# Reshaping a minibinder for lactoylglutathione lyase

The target is lactoylglutathione lyase, also called glyoxalase I, an enzyme that helps detoxify methylglyoxal.

Target sequence: MRYLHTMIRVVDLDASIKFYTQGLGFKLVKKNDYEADRFSLAFLEADQDEGRSTQIELTHNWDTKSYERGNAYGHVAYAVDSIDELQAKLKQAGYDLSWGPGKTPDGKTKMAFVDDPDGYEIELLEYR

Starting binder, a 64-residue minibinder: RMTRAQAAARFREFMDERGKPYTDHDVEVFLAWYDGSEAEDDDKYIRHHADRWNEPVFQIYKNQ

Here is the predicted structure of the unmutated complex.
């Protein structure tokens, strides 16, 4: 068994693609429009996941303007080499962290959160 | 940067605004997180920490 992707529904596909590519440095792998069914799919992968096919799938239903995310879903997490460098990249693209940067009370783990355009939480951790 | 007393007061205020219960120990646990903050805006950091207080990552350090 191998993990392939997590799918999330987004209200503005172009805004989401911009956030993941320009904000987080992800690569857009594939984007398809399904005109008869009136939806689009975009597949993106993190920079260090290149060639692993471990991706995020963005689903845009053309006629949907809002979603009820609920309170049960938490977040996905990514290991990053430097939160400070990522924050600088996020700011250059017009975004910022939604929490942090900060260290855990034991001083061992530097971490942050960022929210995507639809409010999906992304946890960022400096793991080596 | 706020003093620890100022940060504690802001955390209590944000928790009260959200109707979230907390103990004096919870404030000390928050202050341990605050000591590790590298955020540019202390008020934003504390407010967002209060928003996420119930997340598992912030709760697990209550028992240290």
């Amino acid at each position: 068994m191998r993990y392939l992707h997590t799918m999330i529904r987004v209200v503005d596909l172009d805004a989401s693609i911009k956030f993941y590519t320009q904000g987080l440095g992800f690569k857009l792998v594939k984007k398809n429009d399904y005109e008869a069914d009136r939806f689009s799919l975009a597949f993106l992968e993190a920079d260090q996941d290149e060639g692993r096919s471990t991706q995020i799938e963005l689903t845009h239903n053309w006629d949907t303007k809002s979603y009820e995310r609920g309170n049960a879903y938490g977040h996905v997490a990514y290991a990053v080499d430097s939160i400070d460098e990522l924050q600088a990249k996020l700011k250059q693209a017009g975004y910022d962290l939604s929490w942090g940067p900060g260290k855990t009370p034991d001083g061992k783990t530097k971490m942050a959160f960022v929210d995507d355009p639809d409010g999906y939480e992304i946890e960022l951790l400096e793991y080596r | 940067r706020m003093t620890r007393a100022q940060a504690a007061a802001r955390f209590r205020e944000f928790m009260d605004e959200r109707g979230k219960p907390y103990t004096d120990h919870d404030v000390e646990v928050f202050l341990a997180w605050y000591d590790g903050s590298e955020a540019e805006d202390d008020d934003k950091y504390i407010r967002h920490h209060a928003d996420r207080w119930n997340e598992p990552v912030f709760q697990i350090y209550k028992n240290q």

The site centers on the target's loop from Asp96 to Gly107, with Met111, Phe113 and Glu121 on neighboring strands and Asp84 and Lys91 in helices. All structures and changes in binding are computed, not measured. Each mutant is built from the current lead, initially the starting binder, and compared with it.

## 1. A32L, E38L and H49R

Would A32L, E38L and H49R together be a predicted gain or loss for binding? A large loss, so the starting binder stays. There, Ala32 rests on target Pro105, Glu38 forms a salt bridge with target Lys110, and His49 hydrogen-bonds to target Trp99. The mutant has no reliable pose, and no single replacement can be blamed.

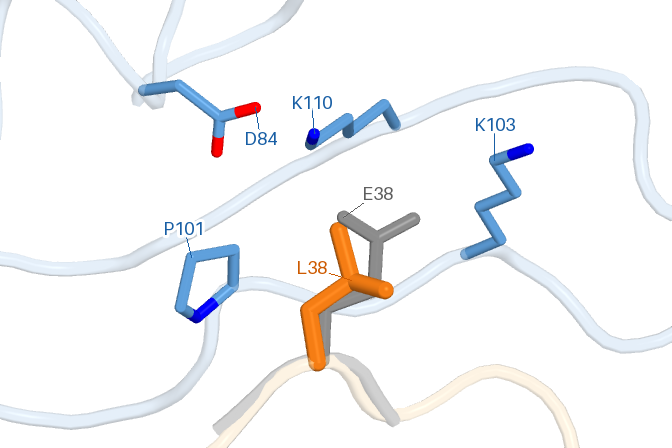
E38L, overlaid on the earlier pose near target Asp84, Pro101, Lys103 and Lys110, with the old side chain gray, the new one orange and target residues blue. Throughout, dashed lines are the polar contacts of just the one model drawn; the text goes by what most predictions agree on, which may be fewer bonds.

## 2. H49W

Does H49W weaken or strengthen predicted binding? It weakens it sharply and is dropped. His49, in the binder's third helix, both hydrogen-bonds to target Trp99 and lies against it. With tryptophan the complex cannot be modelled confidently, perhaps because the larger ring does not fit.

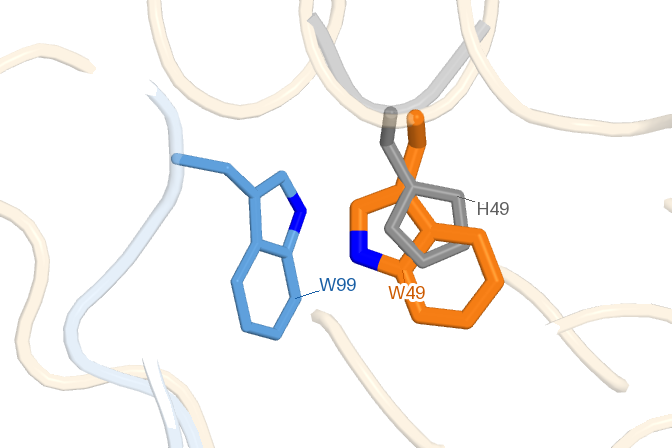
H49W, overlaid on the earlier pose beside target Trp99.

## 3. Q6E

How would binding be expected to shift if the binder took on Q6E? It would probably strengthen, and this mutant becomes the current lead. Neither glutamine nor glutamate at this position in the first helix touches the target consistently, so contacts do not explain the gain.

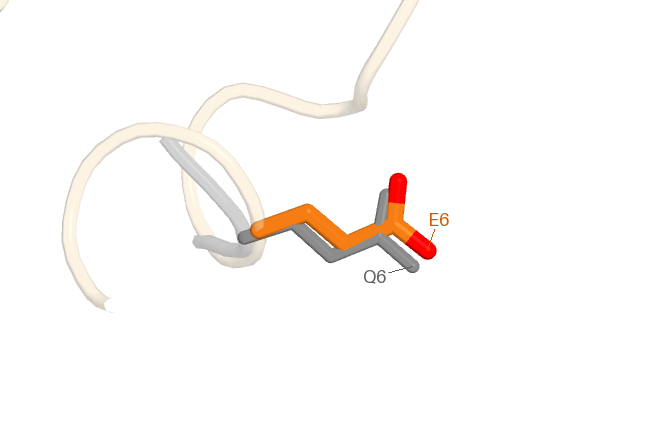
Q6E, with no target residue close enough to show.

## 4. W33V and H48N

Would W33V with H48N be a computed gain or loss? A large loss, and both are discarded. Binder Trp33 spans target Trp99, Lys103, Thr104, Pro105 and Met111, while binder His48 meets Ser98 and Trp99. The mutant finds no dependable pose. Smaller side chains probably leave these surfaces uncovered, though their separate effects are unknown.

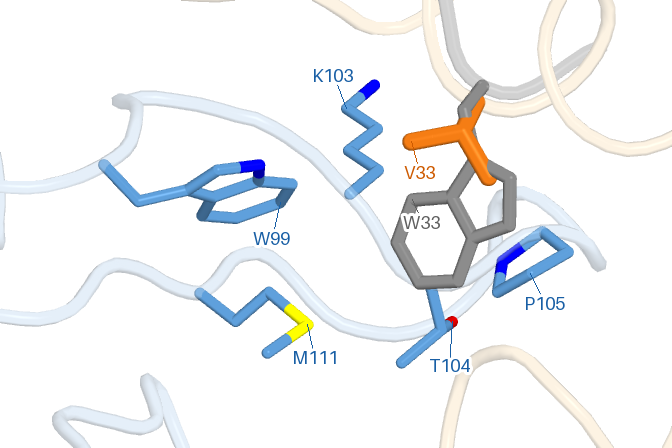
W33V with target Trp99, Lys103, Thr104, Pro105 and Met111.

## 5. V29Y

Does V29Y weaken or strengthen modelled binding? It strengthens it and is carried forward. Val29, in the binder's second helix, has no lasting target contact, whereas tyrosine just grazes target Pro105. Binder Phe58 also picks up Met111, and binder Tyr61 picks up Asp106, so the ring may help by settling nearby parts of the interface.

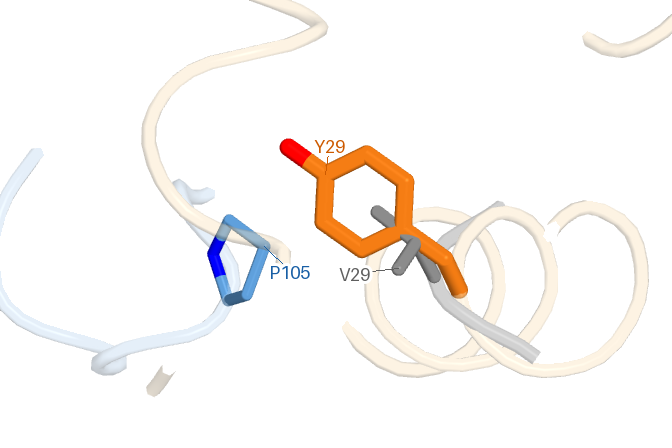
V29Y beside target Pro105.

## 6. H48F, H49M and V57T

How would predicted binding shift with H48F, H49M and V57T? It would probably strengthen, and all three enter the current lead. Binder Phe48 gives up histidine's hydrogen bond to the target's Ser98 backbone, but covers Phe113 as well as Ser98 and Trp99. Binder Met49 lies against Trp99 without the old hydrogen bond, and binder Thr57 keeps Phe113 but leaves Met111.

Nonpolar packing plausibly suits this aromatic patch, though the gain belongs to the set as a whole.

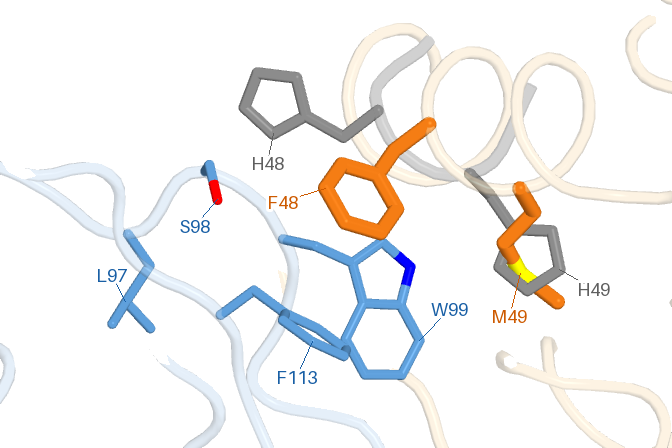
H48F and H49M with target Leu97, Ser98, Trp99 and Phe113.

## 7. E38W

Would E38W be a gain or a loss for predicted binding? A loss, so glutamate stays. In the current lead, this binder loop residue forms salt bridges with target Lys103 and Lys110, despite sitting near the like-charged Asp84. Tryptophan keeps the backbone hydrogen bond to Pro101, hydrogen-bonds to Asp84 and lies against both lysines. The added surface apparently does not make up for the missing charge.

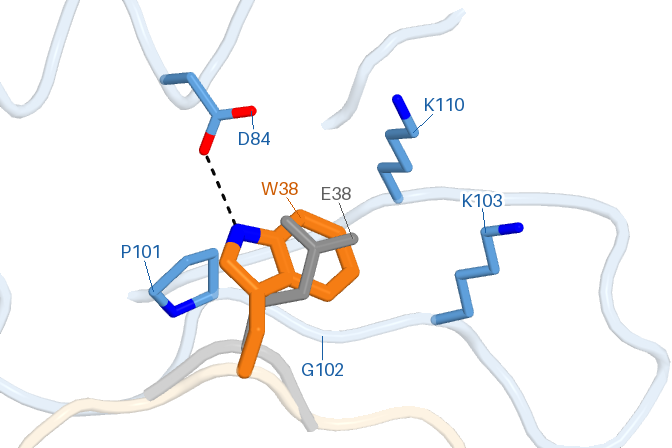
E38W among target Asp84, Pro101, Gly102, Lys103 and Lys110.

## 8. N54F

Does N54F weaken or strengthen computed binding? Neither; it is about steady, and the replacement is not kept. This binder loop position makes no regular target contact with either side chain, so the new ring seems to have nothing to grip.

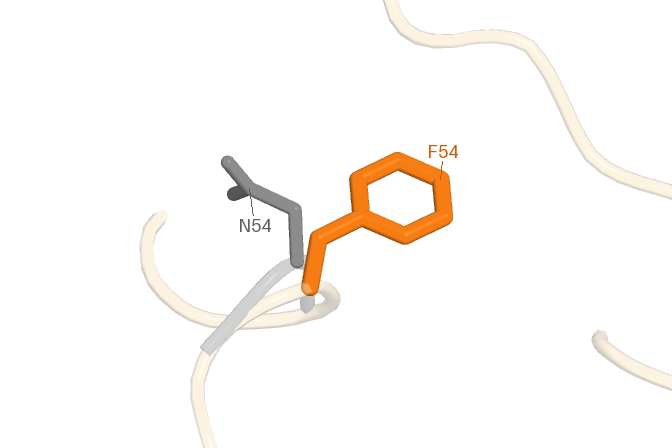
N54F, with no target residue near enough to draw.

## 9. Y45K

How would binding be expected to shift with Y45K? It would likely weaken greatly, leaving the current lead in place. Tyr45, in the binder's third helix, lies over target Trp99, Gly100 and Gly102, with a backbone hydrogen bond to Trp99. The lysine mutant cannot be placed with confidence. Glycines leave the backbone exposed, and a flat ring probably covers it better than a flexible, charged chain.

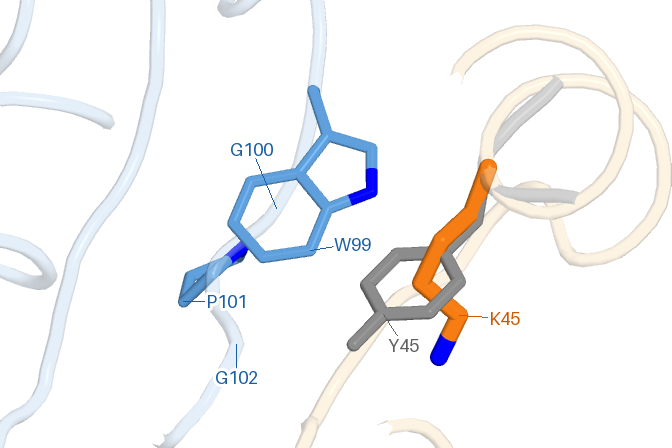
Y45K, overlaid on the earlier pose near target Trp99, Gly100, Pro101 and Gly102.

## 10. E38D

Would E38D be a modelled gain or loss? A large loss, and it is set aside. Binder Asp38 keeps the contacts with target Pro101 and the salt bridge to Lys110, but loses the one to Lys103. As with tryptophan here, binder Tyr45 slips off Gly102. Glutamate's length may matter alongside its charge, although these modest changes hardly explain so steep a drop.

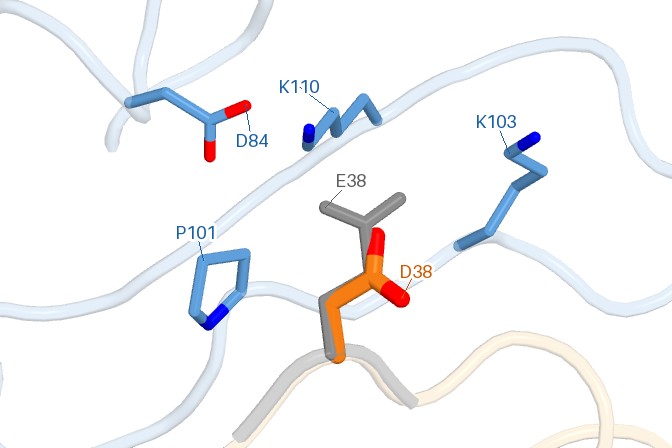
E38D with target Asp84, Pro101, Lys103 and Lys110.

## 11. G36N and K62R

Do G36N and K62R together weaken or strengthen predicted binding? They strengthen it, and both join the current lead. Gly36, in the binder's second helix, offers only a backbone hydrogen bond to target Lys103. Asparagine retains it, rests against Lys103 and hydrogen-bonds to the backbone of Thr104 and Pro105. Binder position 62 has no stable contact before or after.

An amide suits exposed backbone, making Asn36 the likelier contributor, but it is not tested alone. The gain comes even though binder Glu38 loses its Lys103 bridge and binder Tyr45 leaves Gly102, so neither contact looks essential.

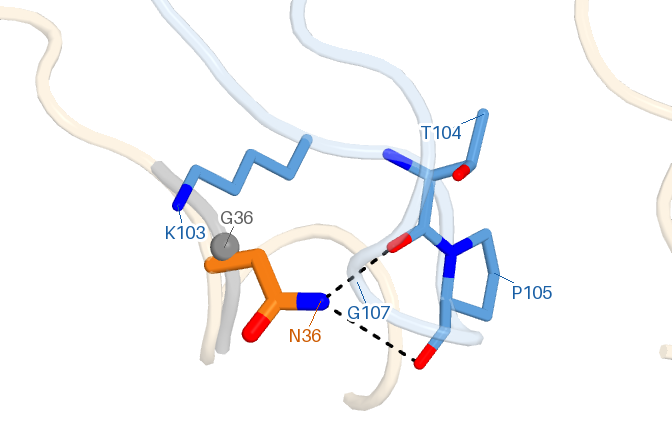
G36N beside target Lys103, Thr104, Pro105 and Gly107.

## 12. W33M and E40Q

How would computed binding shift with W33M and E40Q? It would likely weaken severely, so neither is retained. Methionine replaces the binder's broad ring against target Trp99, Pro105 and their neighbors. Glutamine removes the charge that pairs binder Glu40 with target Lys91, near the like-charged Asp96. No convincing pose emerges. This again hints that Trp33 matters, but the lost charge could also contribute.

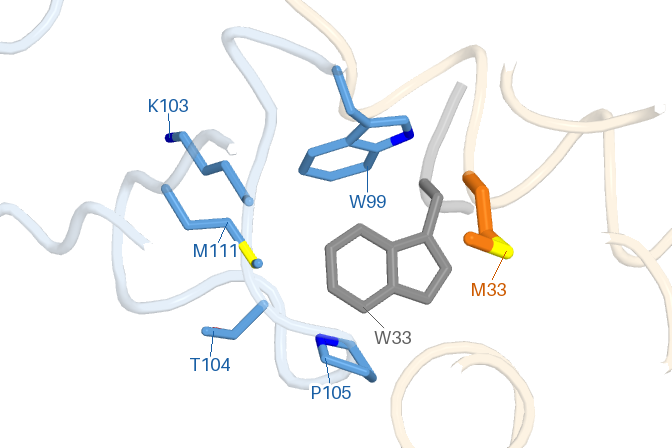
W33M with target Trp99, Lys103, Thr104, Pro105 and Met111.

## 13. F48L

Would F48L be an expected gain or loss for binding? A large loss, so phenylalanine stays. Binder Phe48 covers target Ser98, Trp99 and Phe113, while leucine reaches only Trp99. Binder Lys44 also loses hold of Leu97 and Ser98. Since histidine also reaches Ser98, a flat ring seems to count for more here than nonpolar character alone.

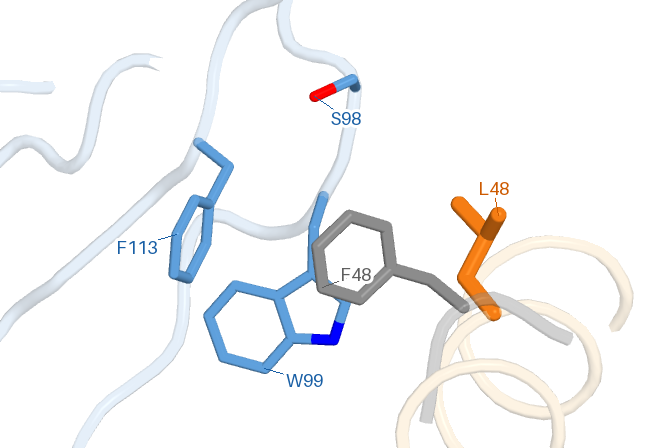
F48L beside target Ser98, Trp99 and Phe113.

## 14. N36D, R52Y and F58L

Do N36D, R52Y and F58L weaken or strengthen modelled binding? Together they weaken it greatly and are dropped, with no trustworthy pose. Aspartate cannot donate side-chain hydrogen bonds to the target backbone as binder Asn36 can. Tyrosine cannot reproduce binder Arg52's salt bridge with Glu121, and leucine removes binder Phe58's ring from Trp99. Any of these could be responsible.

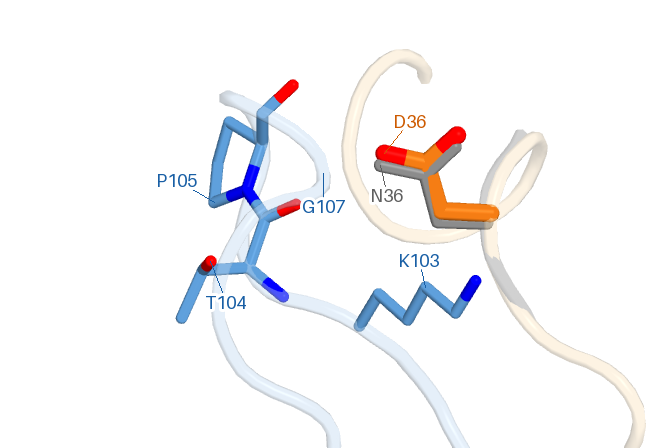
N36D, overlaid on the earlier pose near target Lys103, Thr104, Pro105 and Gly107.

## 15. S37A and Y61F

How would predicted binding shift if the binder took on S37A and Y61F? It would likely weaken, and the current lead stands. Binder loop position 37 only brushes target Pro101 and Gly102 either way. In the binder's fourth helix, Phe61 keeps tyrosine's contact with Thr104 and adds Met111. Both replacements remove a hydroxyl, but the contacts give no clear reason for the decline.

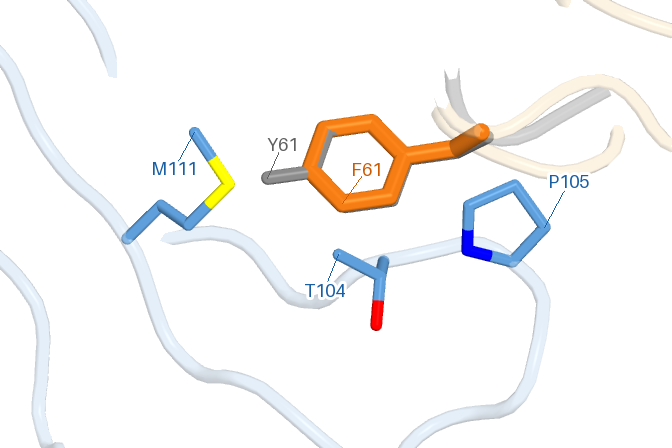
Y61F with target Thr104, Pro105 and Met111.

## 16. K44H and R52S

Would K44H with R52S be a computed gain or loss? A large loss, and both are discarded. Binder Lys44 hydrogen-bonds to the backbone of target Leu97 and leans on Ser98, whereas histidine only bonds to the Ser98 backbone. Binder Ser52 has no persistent contact in place of arginine's salt bridge to Glu121. That missing bridge is a plausible cause, though the two effects cannot be separated.

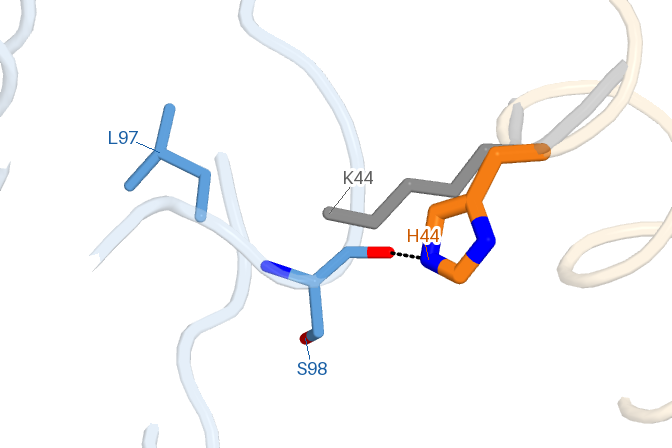
K44H beside target Leu97 and Ser98.

## What does this target want from a binder?

The best design is the mutant from trial 11, carrying Q6E, V29Y, G36N, H48F, H49M, V57T and K62R. It is predicted to bind far better than the starting binder, with a confidently modelled interface.

Final sequence: RMTRAEAAARFREFMDERGKPYTDHDVEYFLAWYDNSEAEDDDKYIRFMADRWNEPTFQIYRNQ

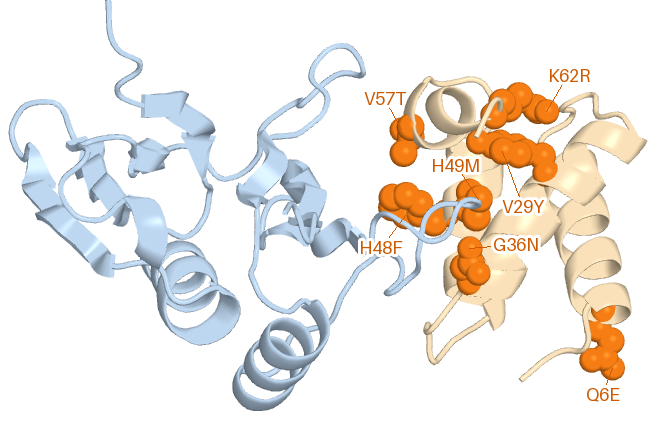
The final complex, with the target pale blue, the binder pale orange and side chains that differ from the start as orange spheres.

The predictions favor an aromatic and nonpolar core around target Trp99, made of binder Trp33, Tyr45, Phe48, Met49 and Phe58. Single replacements support the rings at 45 and 48, while the evidence for the others comes from combined changes. Tyrosine at 29 and glutamate at 6 are also favored, for reasons the direct contacts leave unclear.

Around that core, the predictions favor glutamate at binder position 38, facing target Lys110. Less certainly, they support Asn36 against the backbone of target Thr104 and Pro105, Lys44 against that of Leu97, and the salt bridges from binder Glu40 to Lys91 and binder Arg52 to Glu121.

They argue against tryptophan at 49, lysine at 45, leucine at 48, and aspartate or tryptophan at 38. Shrinking Trp33 or removing Arg52 also looks risky, and extra contacts alone do not ensure better predicted binding.